Target, the molybdopterin synthase sulfur carrier subunit from Flavobacterium: MTIQIFGNLNDVVNKPFAVTYPVSVGAFKAILLQHFPELRSMSFQIAIDRQMNEDETLLLTENNEIALLPPFSGG

Starting design, an 89-residue minibinder: MTIEEVLEKALRKNKEYLKKYIEENLPEGSYSEKQLEYVLLPAENSIIKQVNIYVKLASEELGEEVTEEEVEEAIKKILRKFLEEILAQ

In silico complex, binder last:
């Protein structure tokens, strides 16, 4: 599984961390925040398999692609 | 006139926002084609949430009904074009 970190999020998410699959997006975010507490004060968006995701109940497996992206403000 | 030609004019401000997004949040670097696809996702998602506005605009300008799928496809193509122009600067 590949977790790709974009932009200045790399300054915080800067070391490996373990995740046991399957896991919901919500649980994945909780694990991420446990490893990188500084993220609690930042905004970021999550993409799963090249689609933006807002469903925290979506179930992730080791075959999914996960990307963390800075938020886009379109106006 | 095509859907893309109509919508590109309407999305001119979004090109400016995309440029700012790249400059402020995605430091200079070389991105693979797959990474470029990810870079565009936040902008695509933000704009497509308002697809009904663009469907109405395109239908009015073209004088015919257009589908959400046609508009979404056009938006994605336009944003890719904008990204390529921004990165070429």
């Amino acid at each position: 599984m590949t977790i790709q970190i974009f932009g200045n999020l790399n300054d915080v998410v800067n070391k490996p961390f373990a995740v046991t699959y399957p896991v919901s997006v919500g649980a994945f975010k909780a694990i991420l925040l446990q490893h990188f507490p500084e993220l609690r004060s930042m905004s970021f968006q999550i993409a799963i398999d090249r689609q933006m995701n807002e469903d925290e109940t979506l179930l992730l497996t080791e075959n999914n692609e996960i990307a963390l992206l800075p938020p886009f403000s379109g106006g | 006139m095509t859907i893309e030609e109509v919508l590109e004019k309407a999305l001119r401000k979004n090109k400016e926002y995309l440029k700012k997004y790249i400059e402020e949040n995605l430091p200079e670097g070389s991105y693979s084609e797959k990474q470029l696809e990810y870079v565009l996702l936040p902008a695509e998602n933000s704009i497509i949430k308002q697809v009904n506005i663009y469907v109405k605009l395109a239908s009015e300008e073209l004088g015919e009904e257009v589908t959400e799928e046609e508009v979404e496809e056009a938006i994605k193509k336009i944003l890719r074009k904008f990204l390529e122009e921004i990165l070429a600067q």

The site joins a hydrophobic patch (target F6, M52, L69), its charged rim (R50, E54, E65) and the target's tail, P70 to G75. All structures are computed, so every effect on binding is a prediction. Each trial modifies the template, the best design so far. Residues belong to the binder unless marked as the target's.

## Trial 1

Problem: Do Y to F at position 17 and P to T at position 42 cost us binding?

Solution: Yes, predicted binding falls, and the template stays. F17 keeps target F72 but loses the terminal glycines. T42 hydrogen-bonds to target Q45 but leaves target L69 and F72, perhaps a poor trade in a greasy spot.

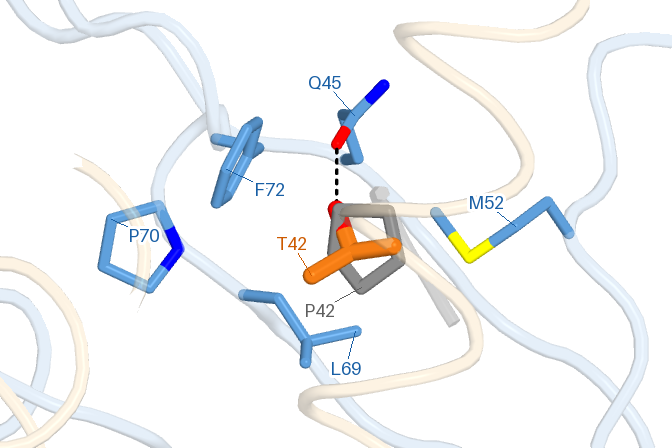
P to T at position 42 (old side chain gray, new orange), with target Q45, M52, L69 and F72 in blue. In every panel, a dashed line is a polar contact in that particular model; the description keeps to bonds found in a majority of the models.

## Trial 2

Problem: Assume N to D at position 25 and S to R at position 46. Does predicted binding drop?

Solution: No, it stays about level, and neither is kept. D25 adds a backbone hydrogen bond with target N8, and R46 reaches past target F72 to bond with G74's backbone, without evident benefit.

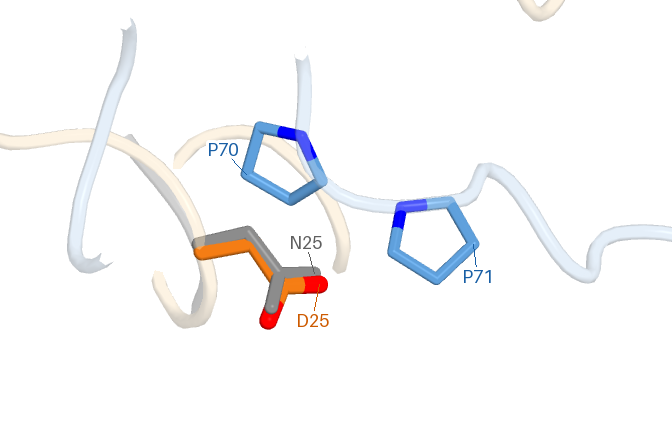
N to D at position 25, with target P70 and P71.

## Trial 3

Problem: Consider N to Y at position 45 and Q to R at position 50. Do they raise, lower or preserve predicted binding?

Solution: They raise it, and both enter the template. Y45 retains target M52, and its longer, hydroxyl-tipped side chain hydrogen-bonds to target E54. Position 50, previously unengaged, now bonds to target G75's backbone. Either could be responsible.

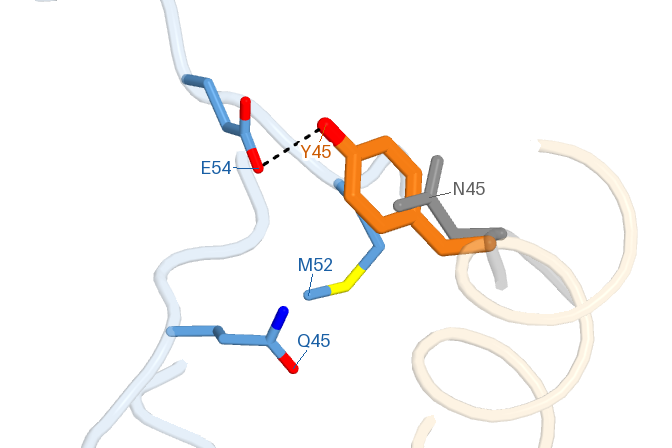
N to Y at position 45, with target M52 and E54.

## Trial 4

Problem: Is E to D at position 37 with I to V at position 47 a gain, a loss or neutral?

Solution: A predicted loss, so both are dropped. D37 preserves the salt bridge to target R50. The shorter V47 only grazes target G75, and N14 and Y54 lose their hydrogen bonds there, suggesting a looser hold on the tail.

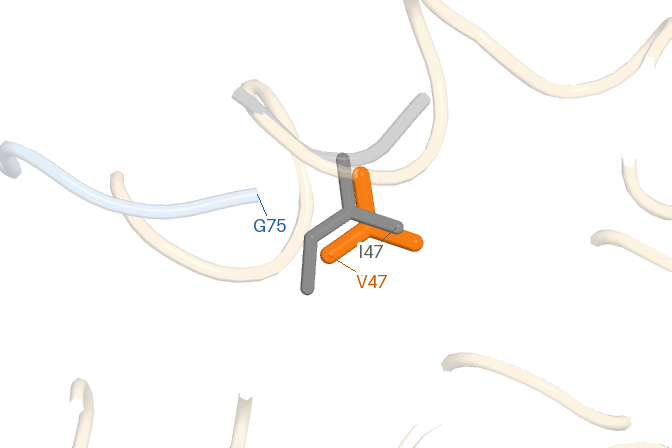
I to V at position 47, with target G75.

## Trial 5

Problem: What's the verdict on Y to R at position 38 with Y to F at position 45?

Solution: Strongly unfavorable in the model; neither is kept. R38 forms a salt bridge with target E65 but gives up the ring's packing on target R50 and A67. F45, lacking a hydroxyl, cannot hydrogen-bond to target E54. Both losses may matter.

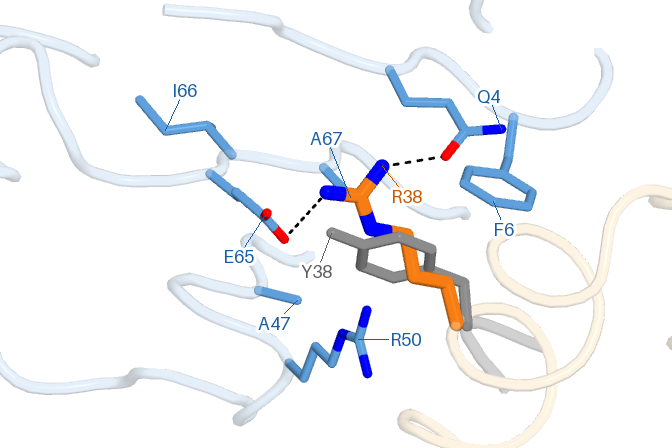
Y to R at position 38, with target Q4, F6, R50, E65 and A67.

## Trial 6

Problem: Do E to I at position 37 and S to N at position 46 cost us anything?

Solution: No, predicted binding roughly holds, and the template stands. I37 packs against target R50 in place of a salt bridge, while N46 hydrogen-bonds to target F72's backbone. That bridge appears dispensable, unless the changes offset each other.

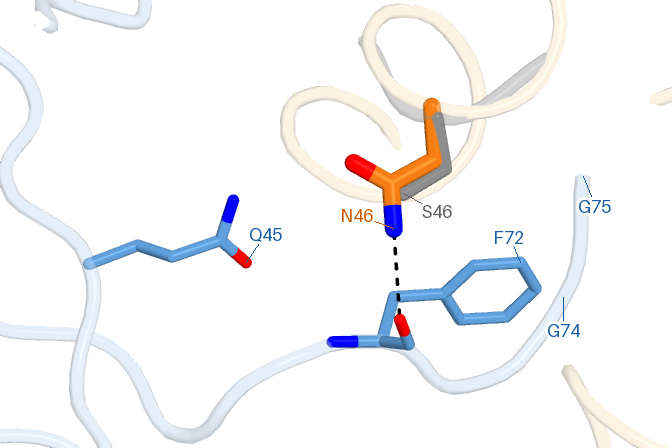
S to N at position 46, with target F72, G74 and G75.

## Trial 7

Problem: Assume Y to N at position 45 and L to F at position 79. Does predicted binding drop?

Solution: Yes, sharply, so both are discarded. N45 touches target M52 but no longer E54, and binder R50 releases target G75. Position 79 makes no lasting target contact either way, which points toward the lost tyrosine, though F79 could disturb the fold.

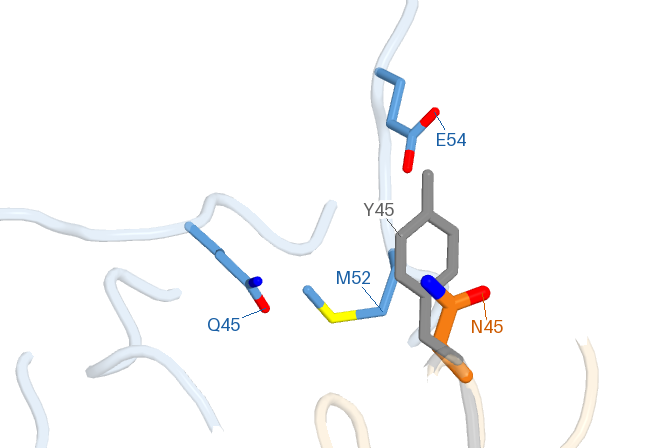
Y to N at position 45, with target M52 and E54.

## Trial 8

Problem: Consider Q to I at position 35 and I to V at position 47. Which way does predicted binding move?

Solution: Down, and the template stays. I35 rests more firmly on target F6, and V47 still meets target G75, so these contacts explain little. Valine at 47 has now accompanied two declines, making it the likelier suspect.

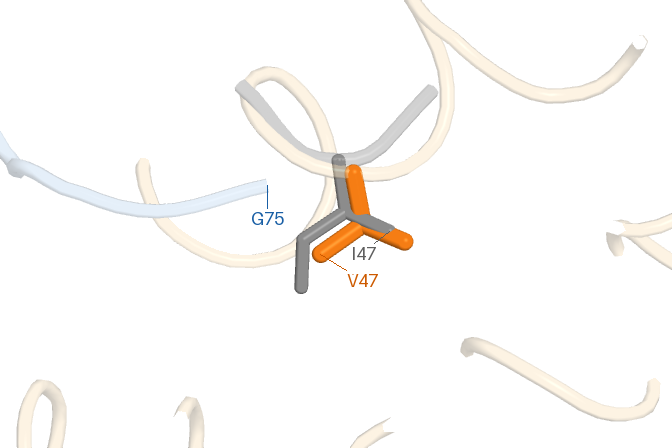
I to V at position 47, with target G75.

## Trial 9

Problem: Is Y to A at position 17 with P to I at position 42 a gain, a loss or neutral?

Solution: A predicted gain, and both are carried forward. A17 still touches target F72, though not G74. I42 keeps target M52 and trades L69 for Q45 and F72. Isoleucine plausibly fills this hydrophobic spot better than proline or threonine, while alanine may give the tail room.

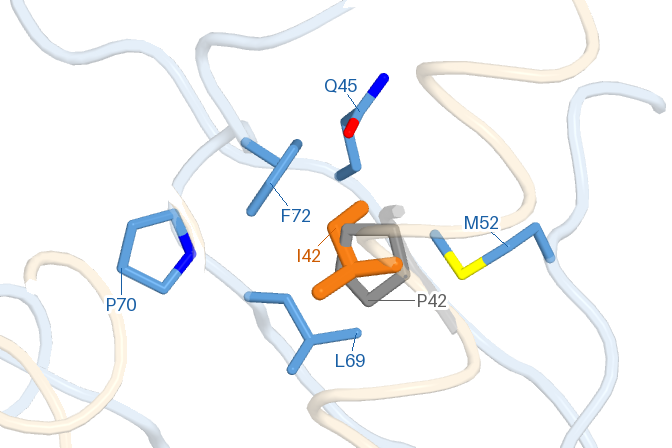
P to I at position 42, with target Q45, M52, L69 and F72.

## Trial 10

Problem: What's the verdict on Y to D at position 21 with S to D at position 46?

Solution: Much weaker predicted binding; the template stands. D21 hydrogen-bonds to target S73 but abandons target P70, where tyrosine both packed and bonded. D46 loses serine's bond to target F72's backbone. Carboxylates are costly to bury and probably suit these rings poorly.

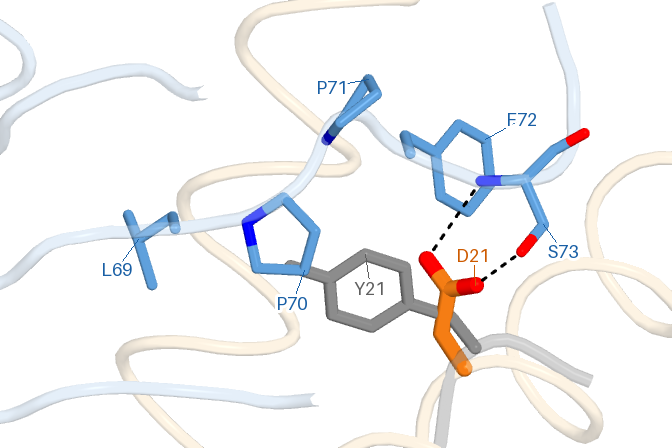
Y to D at position 21, with target P70, F72 and S73.

## Trial 11

Problem: Do Y to P at position 31 and S to T at position 46 cost us binding?

Solution: No, predicted binding improves, and both join the template. T46 packs on target F72 without serine's hydrogen bond, while Y21 picks up target P71 and N14 regains target G75. Position 31 lies off the interface, where proline might stiffen its loop. The credit cannot be divided.

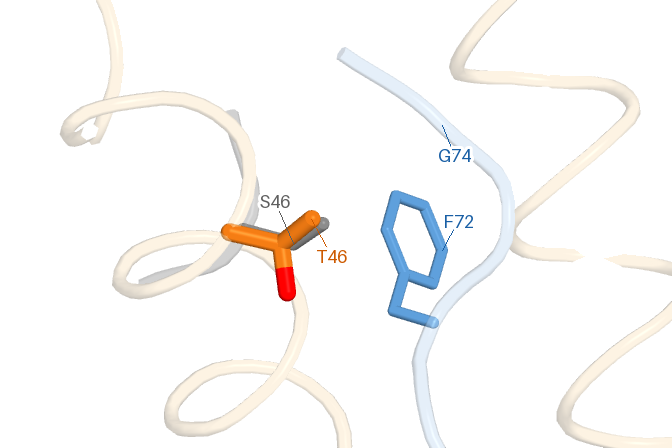
S to T at position 46, with target F72 and G74.

## Trial 12

Problem: Assume E to H at position 24 and I to W at position 47. Does predicted binding drop?

Solution: Yes, steeply; neither is kept. Position 24 only brushes target G7 either way. W47 adds a bond to target G74's backbone, but N14, A17 and Y21 each lose contact with part of the tail, suggesting that the bulky ring displaces it.

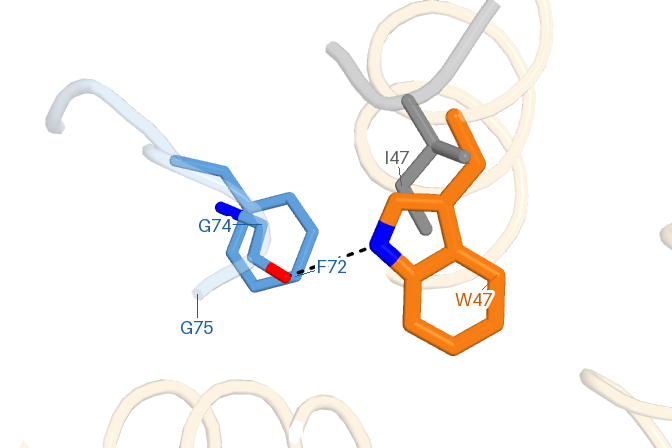
I to W at position 47, with target F72, G74 and G75.

## Trial 13

Problem: Consider L to W at position 41 and T to H at position 46. Do they raise, lower or preserve predicted binding?

Solution: They lower it greatly and are dropped. W41 keeps leucine's partners, target R50 to M52, and adds target A47; H46 stays on target F72. Yet K49 loses its salt bridge to target E54, and the tail loses contacts. The larger rings may shift the second helix.

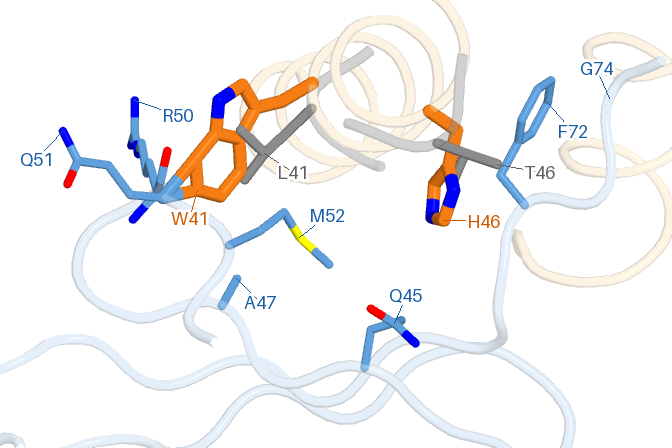
L to W at position 41 and T to H at position 46, with target R50, Q51, M52 and F72.

## Trial 14

Problem: Is Q to D at position 35 with R to E at position 50 a gain, a loss or neutral?

Solution: About neutral in the model, so the template stays. D35 adds a hydrogen bond to target Q4, while E50 lets go of target G75. Binder R50 thus seems inessential, hinting that Y45 mattered more in trial 3.

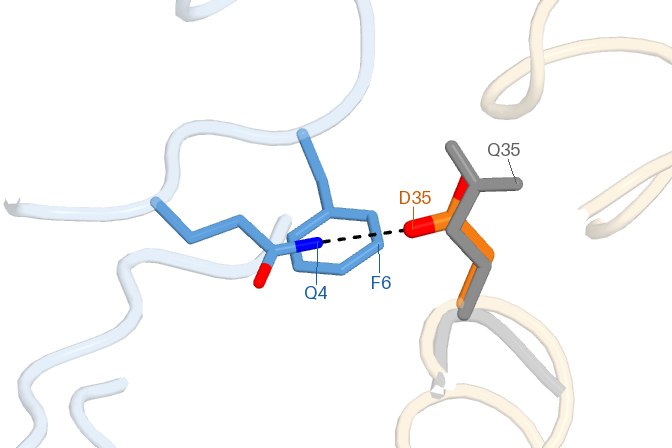
Q to D at position 35, with target Q4 and F6.

## Trial 15

Problem: What's the verdict on K to I at position 34 with K to H at position 56?

Solution: Predicted binding is essentially unchanged; neither is adopted. I34 gives up a salt bridge with target E65 but also removes a positive charge beside target R50, and these may cancel. Position 56 stays clear of the target.

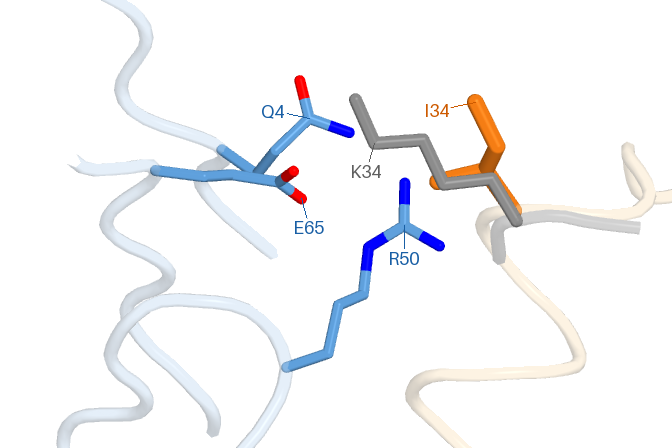
K to I at position 34, with target R50 and E65.

## Trial 16

Problem: Do A to F at position 17 and Y to I at position 45 cost us binding?

Solution: Yes, the predicted cost is large, and both are discarded. F17 spreads along target F72 to G74, while N14 and Y54 release target G75. I45 keeps target M52 but loses E54, a hydrogen bond missing in every replacement of Y45.

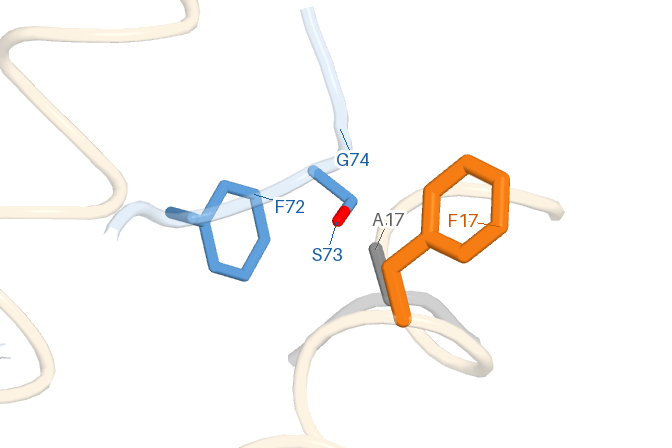
A to F at position 17, with target F72, S73 and G74.

## Trial 17

Problem: Assume Y to R at position 21 and L to E at position 41. Does predicted binding drop?

Solution: Yes, markedly, and the template stands. Both newcomers hydrogen-bond to the target's backbone, but R21 stops packing on target P71 and F72, and E41 leaves target R50 and Q51. Polar bonds apparently cannot replace that packing.

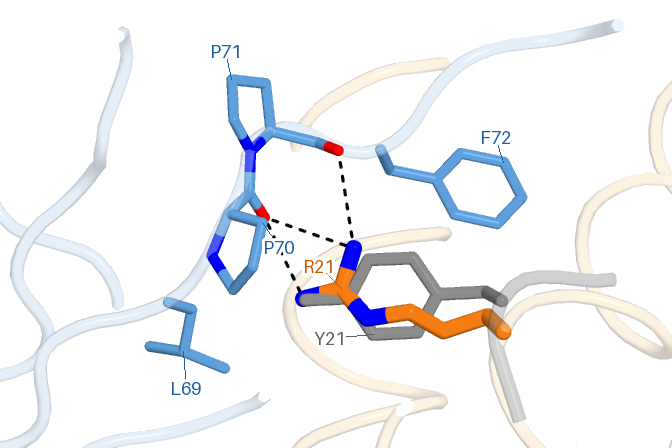
Y to R at position 21, with target P70, P71 and F72.

## What the target wants

The best design comes from trial 11, carries the changes from trials 3, 9 and 11, and is predicted to bind far better than the start: MTIEEVLEKALRKNKEALKKYIEENLPEGSPSEKQLEYVLLIAEYTIIKRVNIYVKLASEELGEEVTEEEVEEAIKKILRKFLEEILAQ

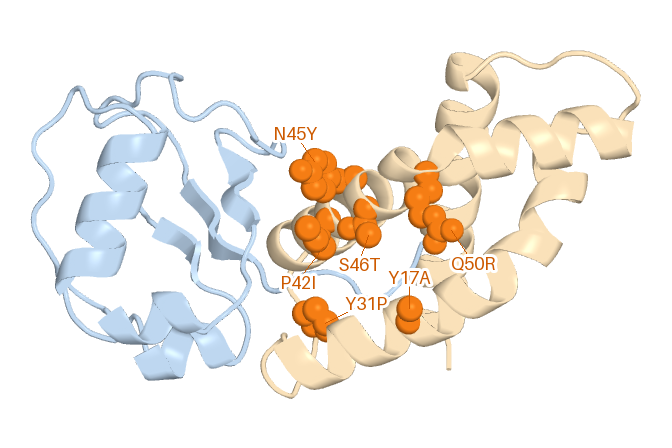
The final complex, with target pale blue, binder pale orange and changed side chains as orange spheres.

Because changes came in pairs, single-position lessons remain inferences. The predictions favor tyrosines that both pack and hydrogen-bond: Y21 on target P70, Y38 across the hydrophobic patch to target E65, and Y45 spanning target M52 and E54. They favor medium aliphatic side chains, L41 and I42 on target M52 and I47 on target F72, with compact A17 and T46 beside that ring.

Positions 25, 34, 37 and 50 appear more forgiving. The predictions argue against charges at 21, 38 or 41, tryptophan at 41 or 47, valine at 47, phenylalanine at 17, and giving up Y45.